# Minibinder variants against a four helix bundle protein

The target is a four helix bundle protein from Bacteroidota.

Target sequence: MEEKVLFIEALRTRTRQIAIRCIRLVQDMPRTEEASVLKKQLVRSVSSCGANYRAACRARSRAEFYAKLSITIEEADETLFWLELIEESMICTNADLKTLQQEITEIIKVLSKARKTLSNN

Starting binder sequence: DELEEKKKAFFAAAANISDEEDEEIIESEEDNDAEDEGLTGVQLFEKALGRLANRHPAFRKALKALAQ

Folding the sequences together gives this model.
Amino acid sequence: MEEKVLFIEALRTRTRQIAIRCIRLVQDMPRTEEASVLKKQLVRSVSSCGANYRAACRARSRAEFYAKLSITIEEADETLFWLELIEESMICTNADLKTLQQEITEIIKVLSKARKTLSNN
Amino acid sequence: DELEEKKKAFFAAAANISDEEDEEIIESEEDNDAEDEGLTGVQLFEKALGRLANRHPAFRKALKALAQ
Repeated sequence: MEEKVLFIEALRTRTRQIAIRCIRLVQDMPRTEEASVLKKQLVRSVSSCGANYRAACRARSRAEFYAKLSITIEEADETLFWLELIEESMICTNADLKTLQQEITEIIKVLSKARKTLSNN
Repeated sequence: DELEEKKKAFFAAAANISDEEDEEIIESEEDNDAEDEGLTGVQLFEKALGRLANRHPAFRKALKALAQ
């Protein structure tokens, strides 16, 4: 089995699992107004990230792939921002916050470099 | 469990390799965008990963480790 296919499938699993972990993390956050906003924003962006990665894999043209991959990267970066904000504001002290930030950062870096190879100027 | 830990180590290694190597002189790659017509997203992604592996030996090593 080719290692590239294994990587693509591993990333699909990883984006899905990051979304599930974020959904579980927000269940530990308080029901304050500021926390409510951050919960909604985090869950929206991380879910969209996984969904757009899946859409990128199903793309039927270079333009569609590039567009869906770009959205995936944007949503991943937004997810990182919300995770950082939740941590820095001290709303949540869940240990998984740092791990999630690291994992989403790794995804952003790898996907950005892959996209760059396809825009090859 | 062991597979999941292996995947974690792989993604960390892959992400850390590329920042400094992006400044390497890149040999001219033949780019036949017309040949991308009809490719699926997975096939295009494989092409992108192949280009990364060609440019970055450490990334290629990390990819091979995943297949073990």

All structures and binding effects here are predicted and scored by a computer model, not measured.

## Helix 1 and the surface around target F7

The first design carries A14M, and computed binding goes up sharply. The alanine on binder helix 1 only grazes target V110, whereas methionine reaches target F7, E106, I107 and V110. A long, flexible, nonpolar side chain probably fills space between the target helices that a methyl group leaves empty. Its neighbours adjust, with binder F10 gaining contacts and binder K7 and F11 losing some. This design becomes the current lead.

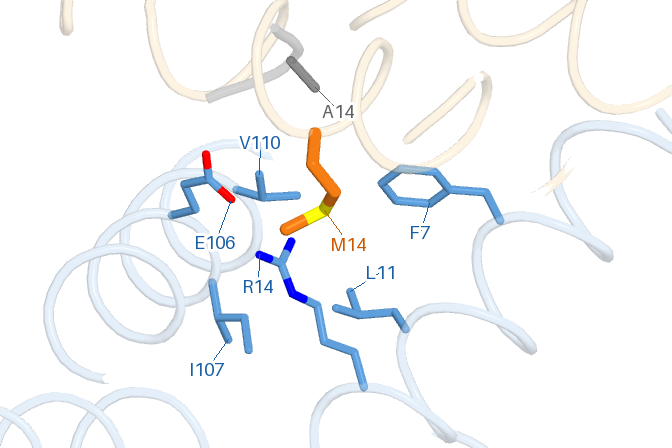
A14M near target F7, E106, I107 and V110, with the old side chain gray, the new one orange and target residues blue. Each close-up shows one of several predicted models, with close polar atoms joined by dashes; the discussion ignores those that don't recur across predictions.

Adding F10A+E27D gives a design that is superior by the score. Binder F10 lies across target F7, A10, L11 and R14, while alanine keeps only F7; in exchange, binder K7 and F11 recover their contacts. On helix 2, E27D removes a marginal touch on target T117. Relief of crowding between adjacent phenylalanines is plausible, though the pair does not isolate it. Both mutations join the current lead.

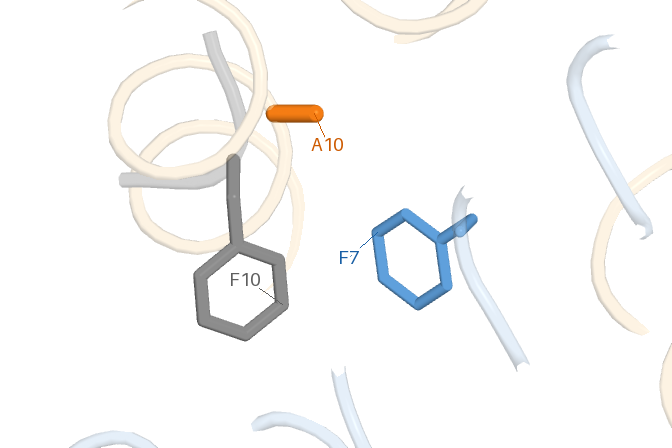
F10A beside target F7, with the old binder laid onto the new pose.

## Helix 3 and the region around target F65

G41M+R51S underperforms the current lead in silico by a wide margin. Binder G41 makes backbone hydrogen bonds with target C57 and A59. Methionine replaces these with packing against target A59, S61 and F65, and binder V42 loses its own backbone bond. Further along, serine gives up the hydrogen bond from binder R51 to the backbone of target T117. Either loss could loosen helix 3.

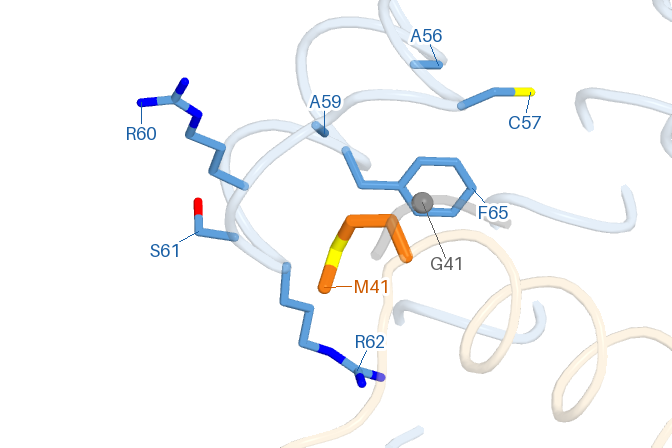
G41M with target C57, A59, S61 and F65.

With L44Y+E46Y, computed binding goes down. Binder Y44 keeps the leucine's partners, target R62 and F65, adding S61 and a hydrogen bond to the R62 backbone. Binder Y46 extends from target K4 to E2 and V5. Meanwhile, helix 1 trades contacts, and binder M14 leaves target V110. The larger rings may gain local contact at the expense of the fit elsewhere.

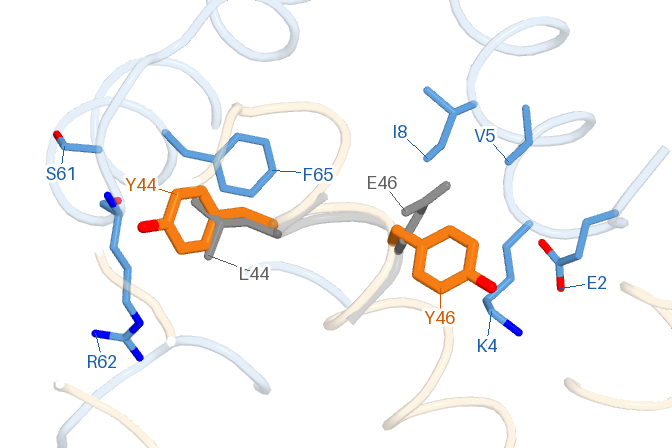
L44Y+E46Y with target E2, K4, V5, S61, R62 and F65.

## The nonpolar faces of helices 1 and 3

M14Y+A48N is about level by the score, so the current lead stands. Tyrosine retains the methionine's present partners, target F7, V110, K113 and A114, and hydrogen bonds to the A114 backbone. Asparagine at binder position 48 keeps target T117 but loses L118. Position 14 appears to have room for a ring, although a gain at one site could mask a loss at the other.

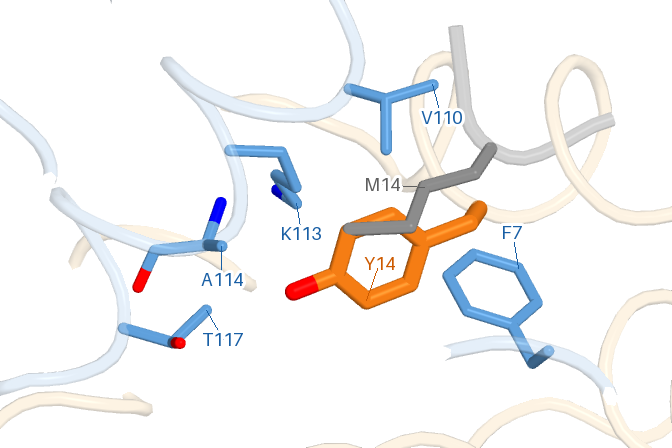
M14Y among target F7, V110, K113 and A114.

Computed binding falls steeply with D31Y+F45T. Binder F45 sits in a hydrophobic pocket formed by target I8, L11, Y53, F65, L111 and A114, and threonine reaches only I8. In the binder loop, D31 barely meets the target, while tyrosine rests against target R62 and hydrogen bonds to it. Putting a small polar group in a greasy pocket is the likelier cost, but the loop mutation may contribute.

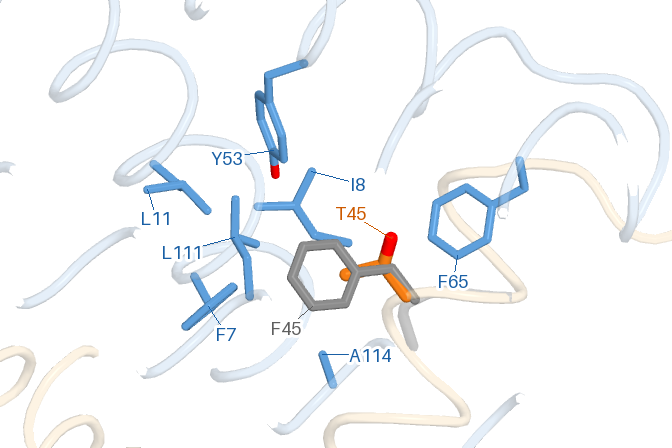
F45T among target I8, L11, Y53, F65, L111 and A114.

The M14F+T40G design is far inferior by the score. Phenylalanine keeps target F7, V110 and K113 but loses A114, and binder position 40 only skims the target with either residue. Since tyrosine is tolerated at 14, ring size alone is a poor explanation. Glycine may instead loosen the entry to helix 3, consistent with binder V42 losing its backbone bond to target C57.

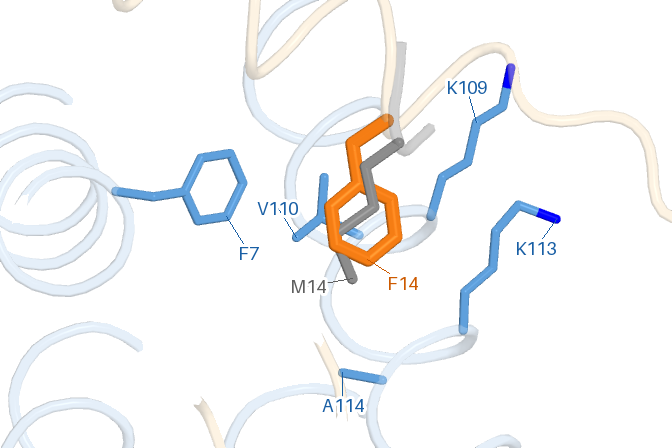
M14F with target F7, V110, K113 and A114.

I17F+V42W sends computed binding a long way down. At binder position 17, phenylalanine still touches target K113 but lacks the isoleucine's backbone hydrogen bond to it. Tryptophan preserves the valine's contacts with target I8 and C57 and spreads onto V5 and E9. Binder K7, A10 and M14 all lose contacts, so the added bulk may shift how helix 1 sits.

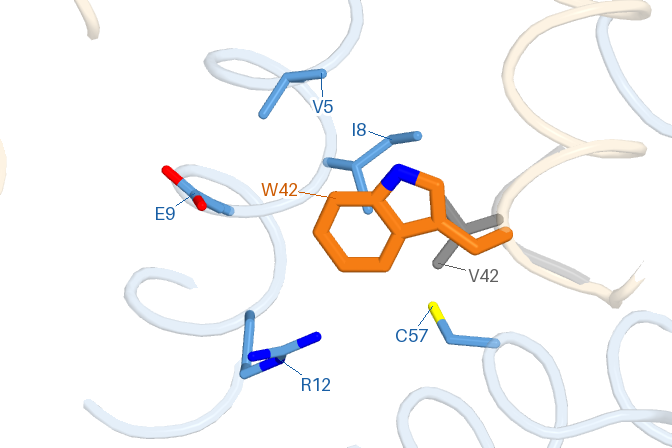
V42W near target V5, I8, E9 and C57.

Next, V42E+L66M underperforms in silico. Glutamate keeps the backbone bond to target C57 and the contact with I8, but no longer nestles against C57 as valine does. On helix 4, binder L66 covers target E3, L6 and F7, while methionine holds only F7. Both sites lose packing, and a carboxylate beside nonpolar surface may add a desolvation cost.

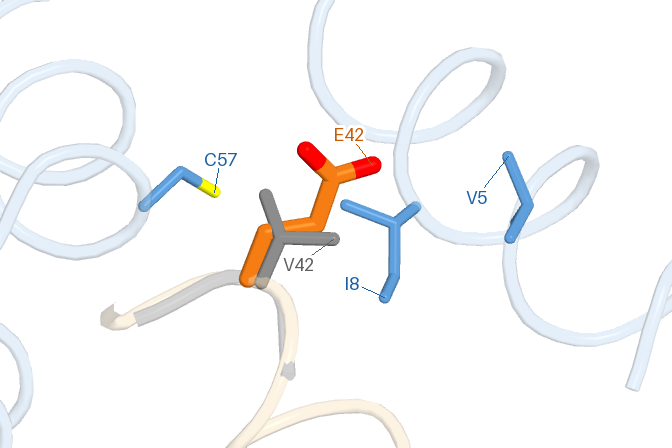
V42E beside target V5, I8 and C57.

## The acidic loop near target R62

D33E alone leaves computed binding essentially unchanged and is not kept. In the current lead, the aspartate lies at the fringe of target R62 and N120, and glutamate merely brushes R62. Keeping the charge while lengthening a loosely engaged side chain seems to matter little.

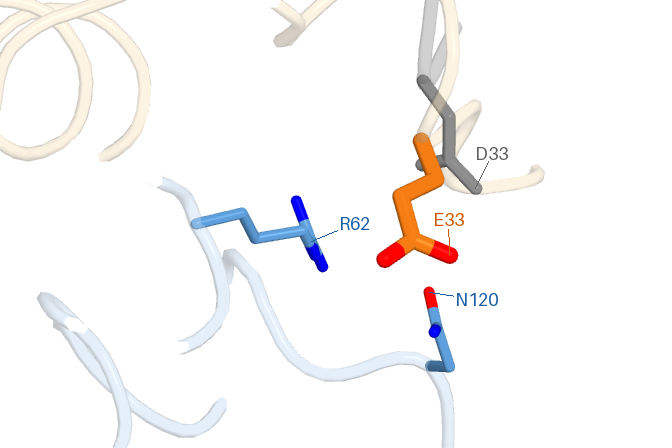
D33E with target R62 and N120.

## Helix 1 and its flanking contacts

K8E+A10F is much inferior to the current lead by the score. The restored phenylalanine again spans target F7, A10, L11 and R14, and again binder K7 and F11 lose contacts. That mirrors F10A and supports the crowding interpretation. However, K8E also reverses a charge and removes a faint contact with target R14, so the ring cannot take all the blame.

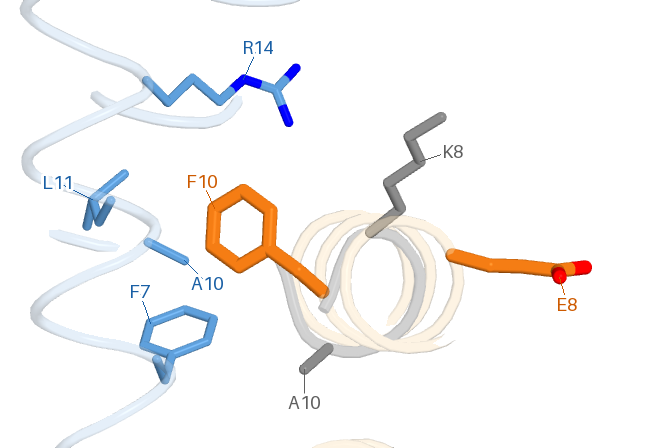
K8E+A10F near target F7, A10, L11 and R14, with the old binder laid onto the new pose.

F11L+D22L outperforms the current lead in silico. Leucine at binder position 11 keeps target F7 and L11, shedding the ring's contacts with target A10, R14 and E106. On helix 2, binder D22 gives up a salt bridge to target K116, and leucine lies along K113 and K116, presumably against their aliphatic stems. Binder I26 also settles onto target K116 and T117. Either mutation could supply the gain, and both are carried forward.

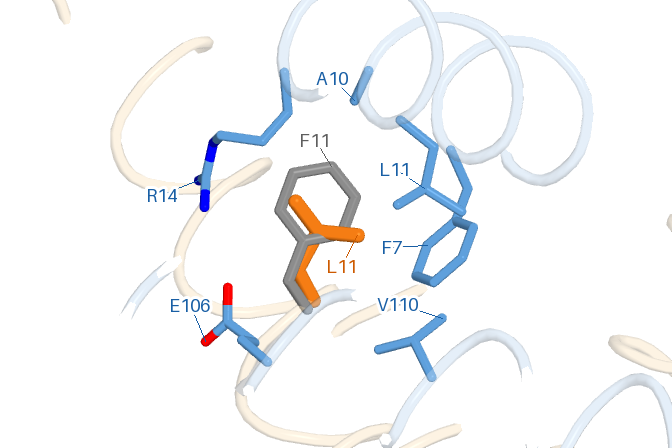
F11L with target F7, A10, L11, R14 and E106.

With A10I+G50Q, computed binding drops far below that of the new current lead. Isoleucine touches only target F7, just as alanine does, and glutamine hydrogen bonds to target K4, which glycine scarcely reaches. Elsewhere, binder I17 loses its backbone bond to target K113, and binder F59 leaves target F7. The local contacts do not explain so large a drop, though it fits a preference for a small residue at 10.

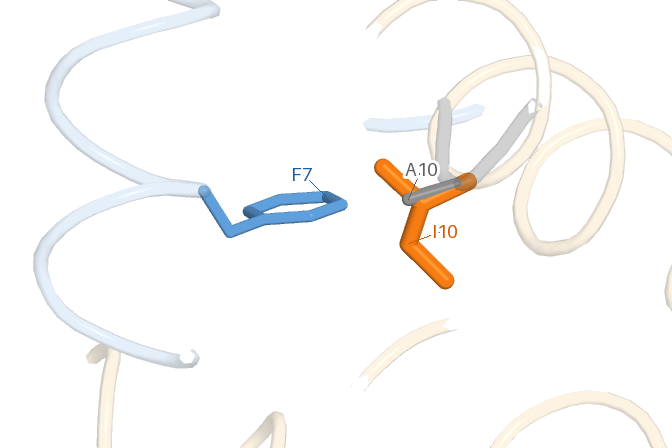
A10I beside target F7.

## The pocket at target Y53

F45Y+A48L performs about the same in silico and is not adopted. Tyrosine hydrogen bonds to target Y53, keeps I8 and F65 and adds C57, but loses the phenylalanine's contacts with target L11, L111 and A114. Leucine at binder position 48 meets target F65, A114 and T117, where alanine has little purchase. It may be compensating for what the ring gives up.

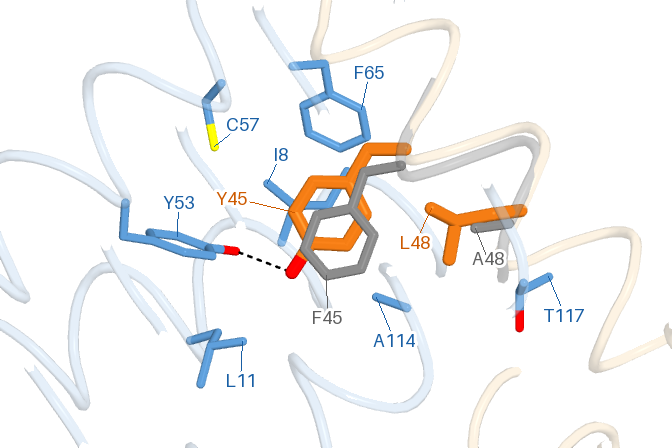
F45Y+A48L with target I8, Y53, C57, F65, A114 and T117.

## The end of helix 1 and target K113

The single mutation I17V is inferior by the score. Valine preserves both the backbone hydrogen bond and the packing with target K113. Further away, binder I26 loses target T117 while binder A48 gains target L118. These contacts offer no clear explanation, although the extra carbon of isoleucine may help position the loop and helix 2.

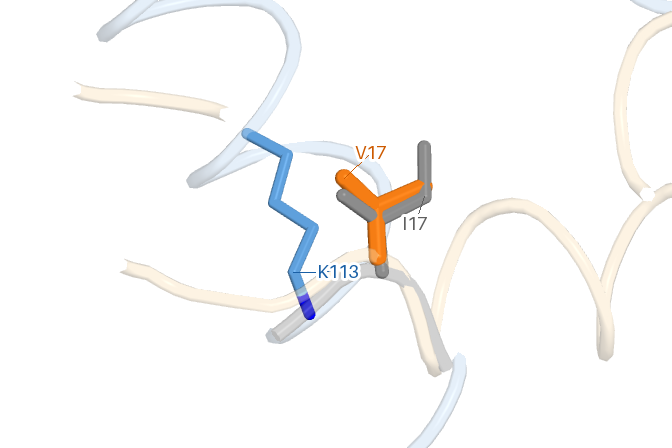
I17V next to target K113.

A15L+T40Y brings computed binding down. Binder A15 touches target K109 and hydrogen bonds through its backbone to K113. Leucine covers target E106, K109 and V110 but loses that bond, and binder I17 stops packing against K113. Tyrosine at the previously peripheral binder position 40 reaches target R60. The new surface apparently fails to repay the disturbance around K113.

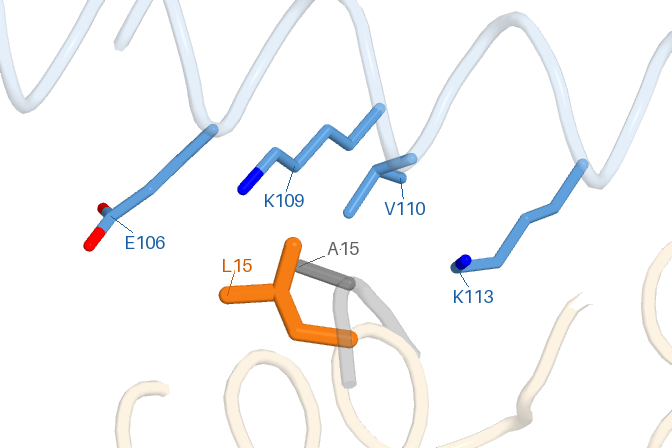
A15L among target E106, K109, V110 and K113.

## Helices 3 and 4 along the target's first helix

L39A+F45V roughly ties with the current lead by the score, and the lead is retained. Binder position 39 stays at the edge of target A59, R60 and S61. Valine keeps target I8 and F65 but gives up L11, Y53, L111 and A114, while binder G41 gains a backbone bond to target C57. The ring thus seems dispensable here. Valine and threonine are similar in size, so the earlier D31Y+F45T result may reflect polarity, the partner mutation or the different background.

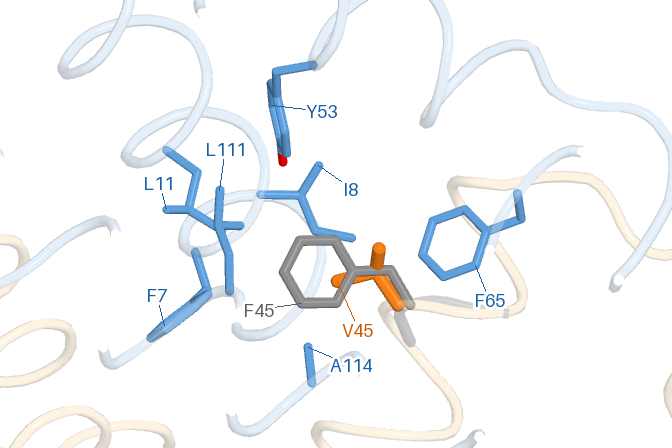
F45V among target I8, L11, Y53, F65, L111 and A114.

L66W+A67H underperforms heavily in silico. Tryptophan keeps the leucine's contacts with target L6 and F7 but exchanges E3 for A10. Binder A67 rests on target E3, whereas histidine only glances off E2, E3 and L6. Binder K7, A10 and L11 lose contacts too, suggesting that bulk at the end of helix 4 intrudes on the surface helix 1 uses.

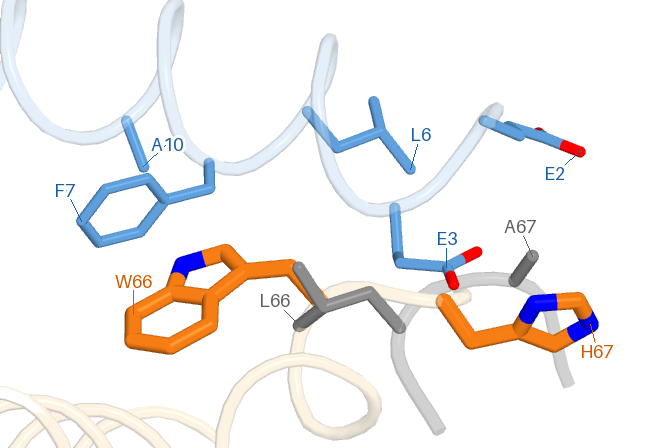
L66W+A67H with target E2, E3, L6, F7 and A10.

## The whole interface

The best design overall is F10A+F11L+A14M+D22L+E27D, with predicted binding far above that of the start and a confidently modelled interface.

Final binder sequence: DELEEKKKAALAAMANISDEELEEIIDSEEDNDAEDEGLTGVQLFEKALGRLANRHPAFRKALKALAQ

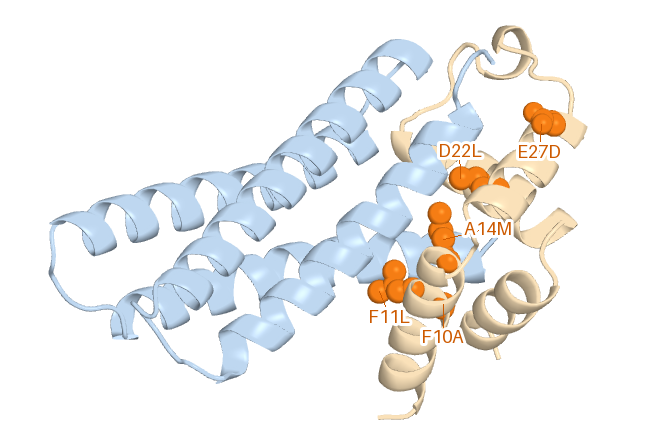
The whole final complex, with the target pale blue, the binder pale orange and side chains that differ from the start as orange spheres.

The predictions favor a binder that surrounds target F7 with well-fitted nonpolar side chains. The clearest preference is for methionine over alanine at binder position 14, bridging target F7 and the helix bearing V110, K113 and A114. Beside it, the favored combination is alanine at 10 and 15, leucine at 11 and isoleucine at 17, with the backbones of 15 and 17 bonded to target K113. Leucine at binder position 22 suits the stems of target K113 and K116, and acidic loop residues meet target R62.

On helix 3, the predictions favor keeping binder T40, G41 and V42, with the backbone bonds to target C57 and A59 intact, and R51 bonded to target T117. Binder position 45 suits a largely hydrophobic side chain against target I8 and F65, though it need not be aromatic. On helix 4, binder L66 and A67 fit the start of the target's first helix.

Most mutations come in pairs, so the cautions are provisional: avoid added bulk at binder positions 10, 15, 41, 42, 44, 46, 66 and 67, charge at 42, a shorter side chain at 17 and a small polar one at 45. Extra local contact often comes with lower predicted binding when backbone hydrogen bonds or helix 1 packing are lost along the way.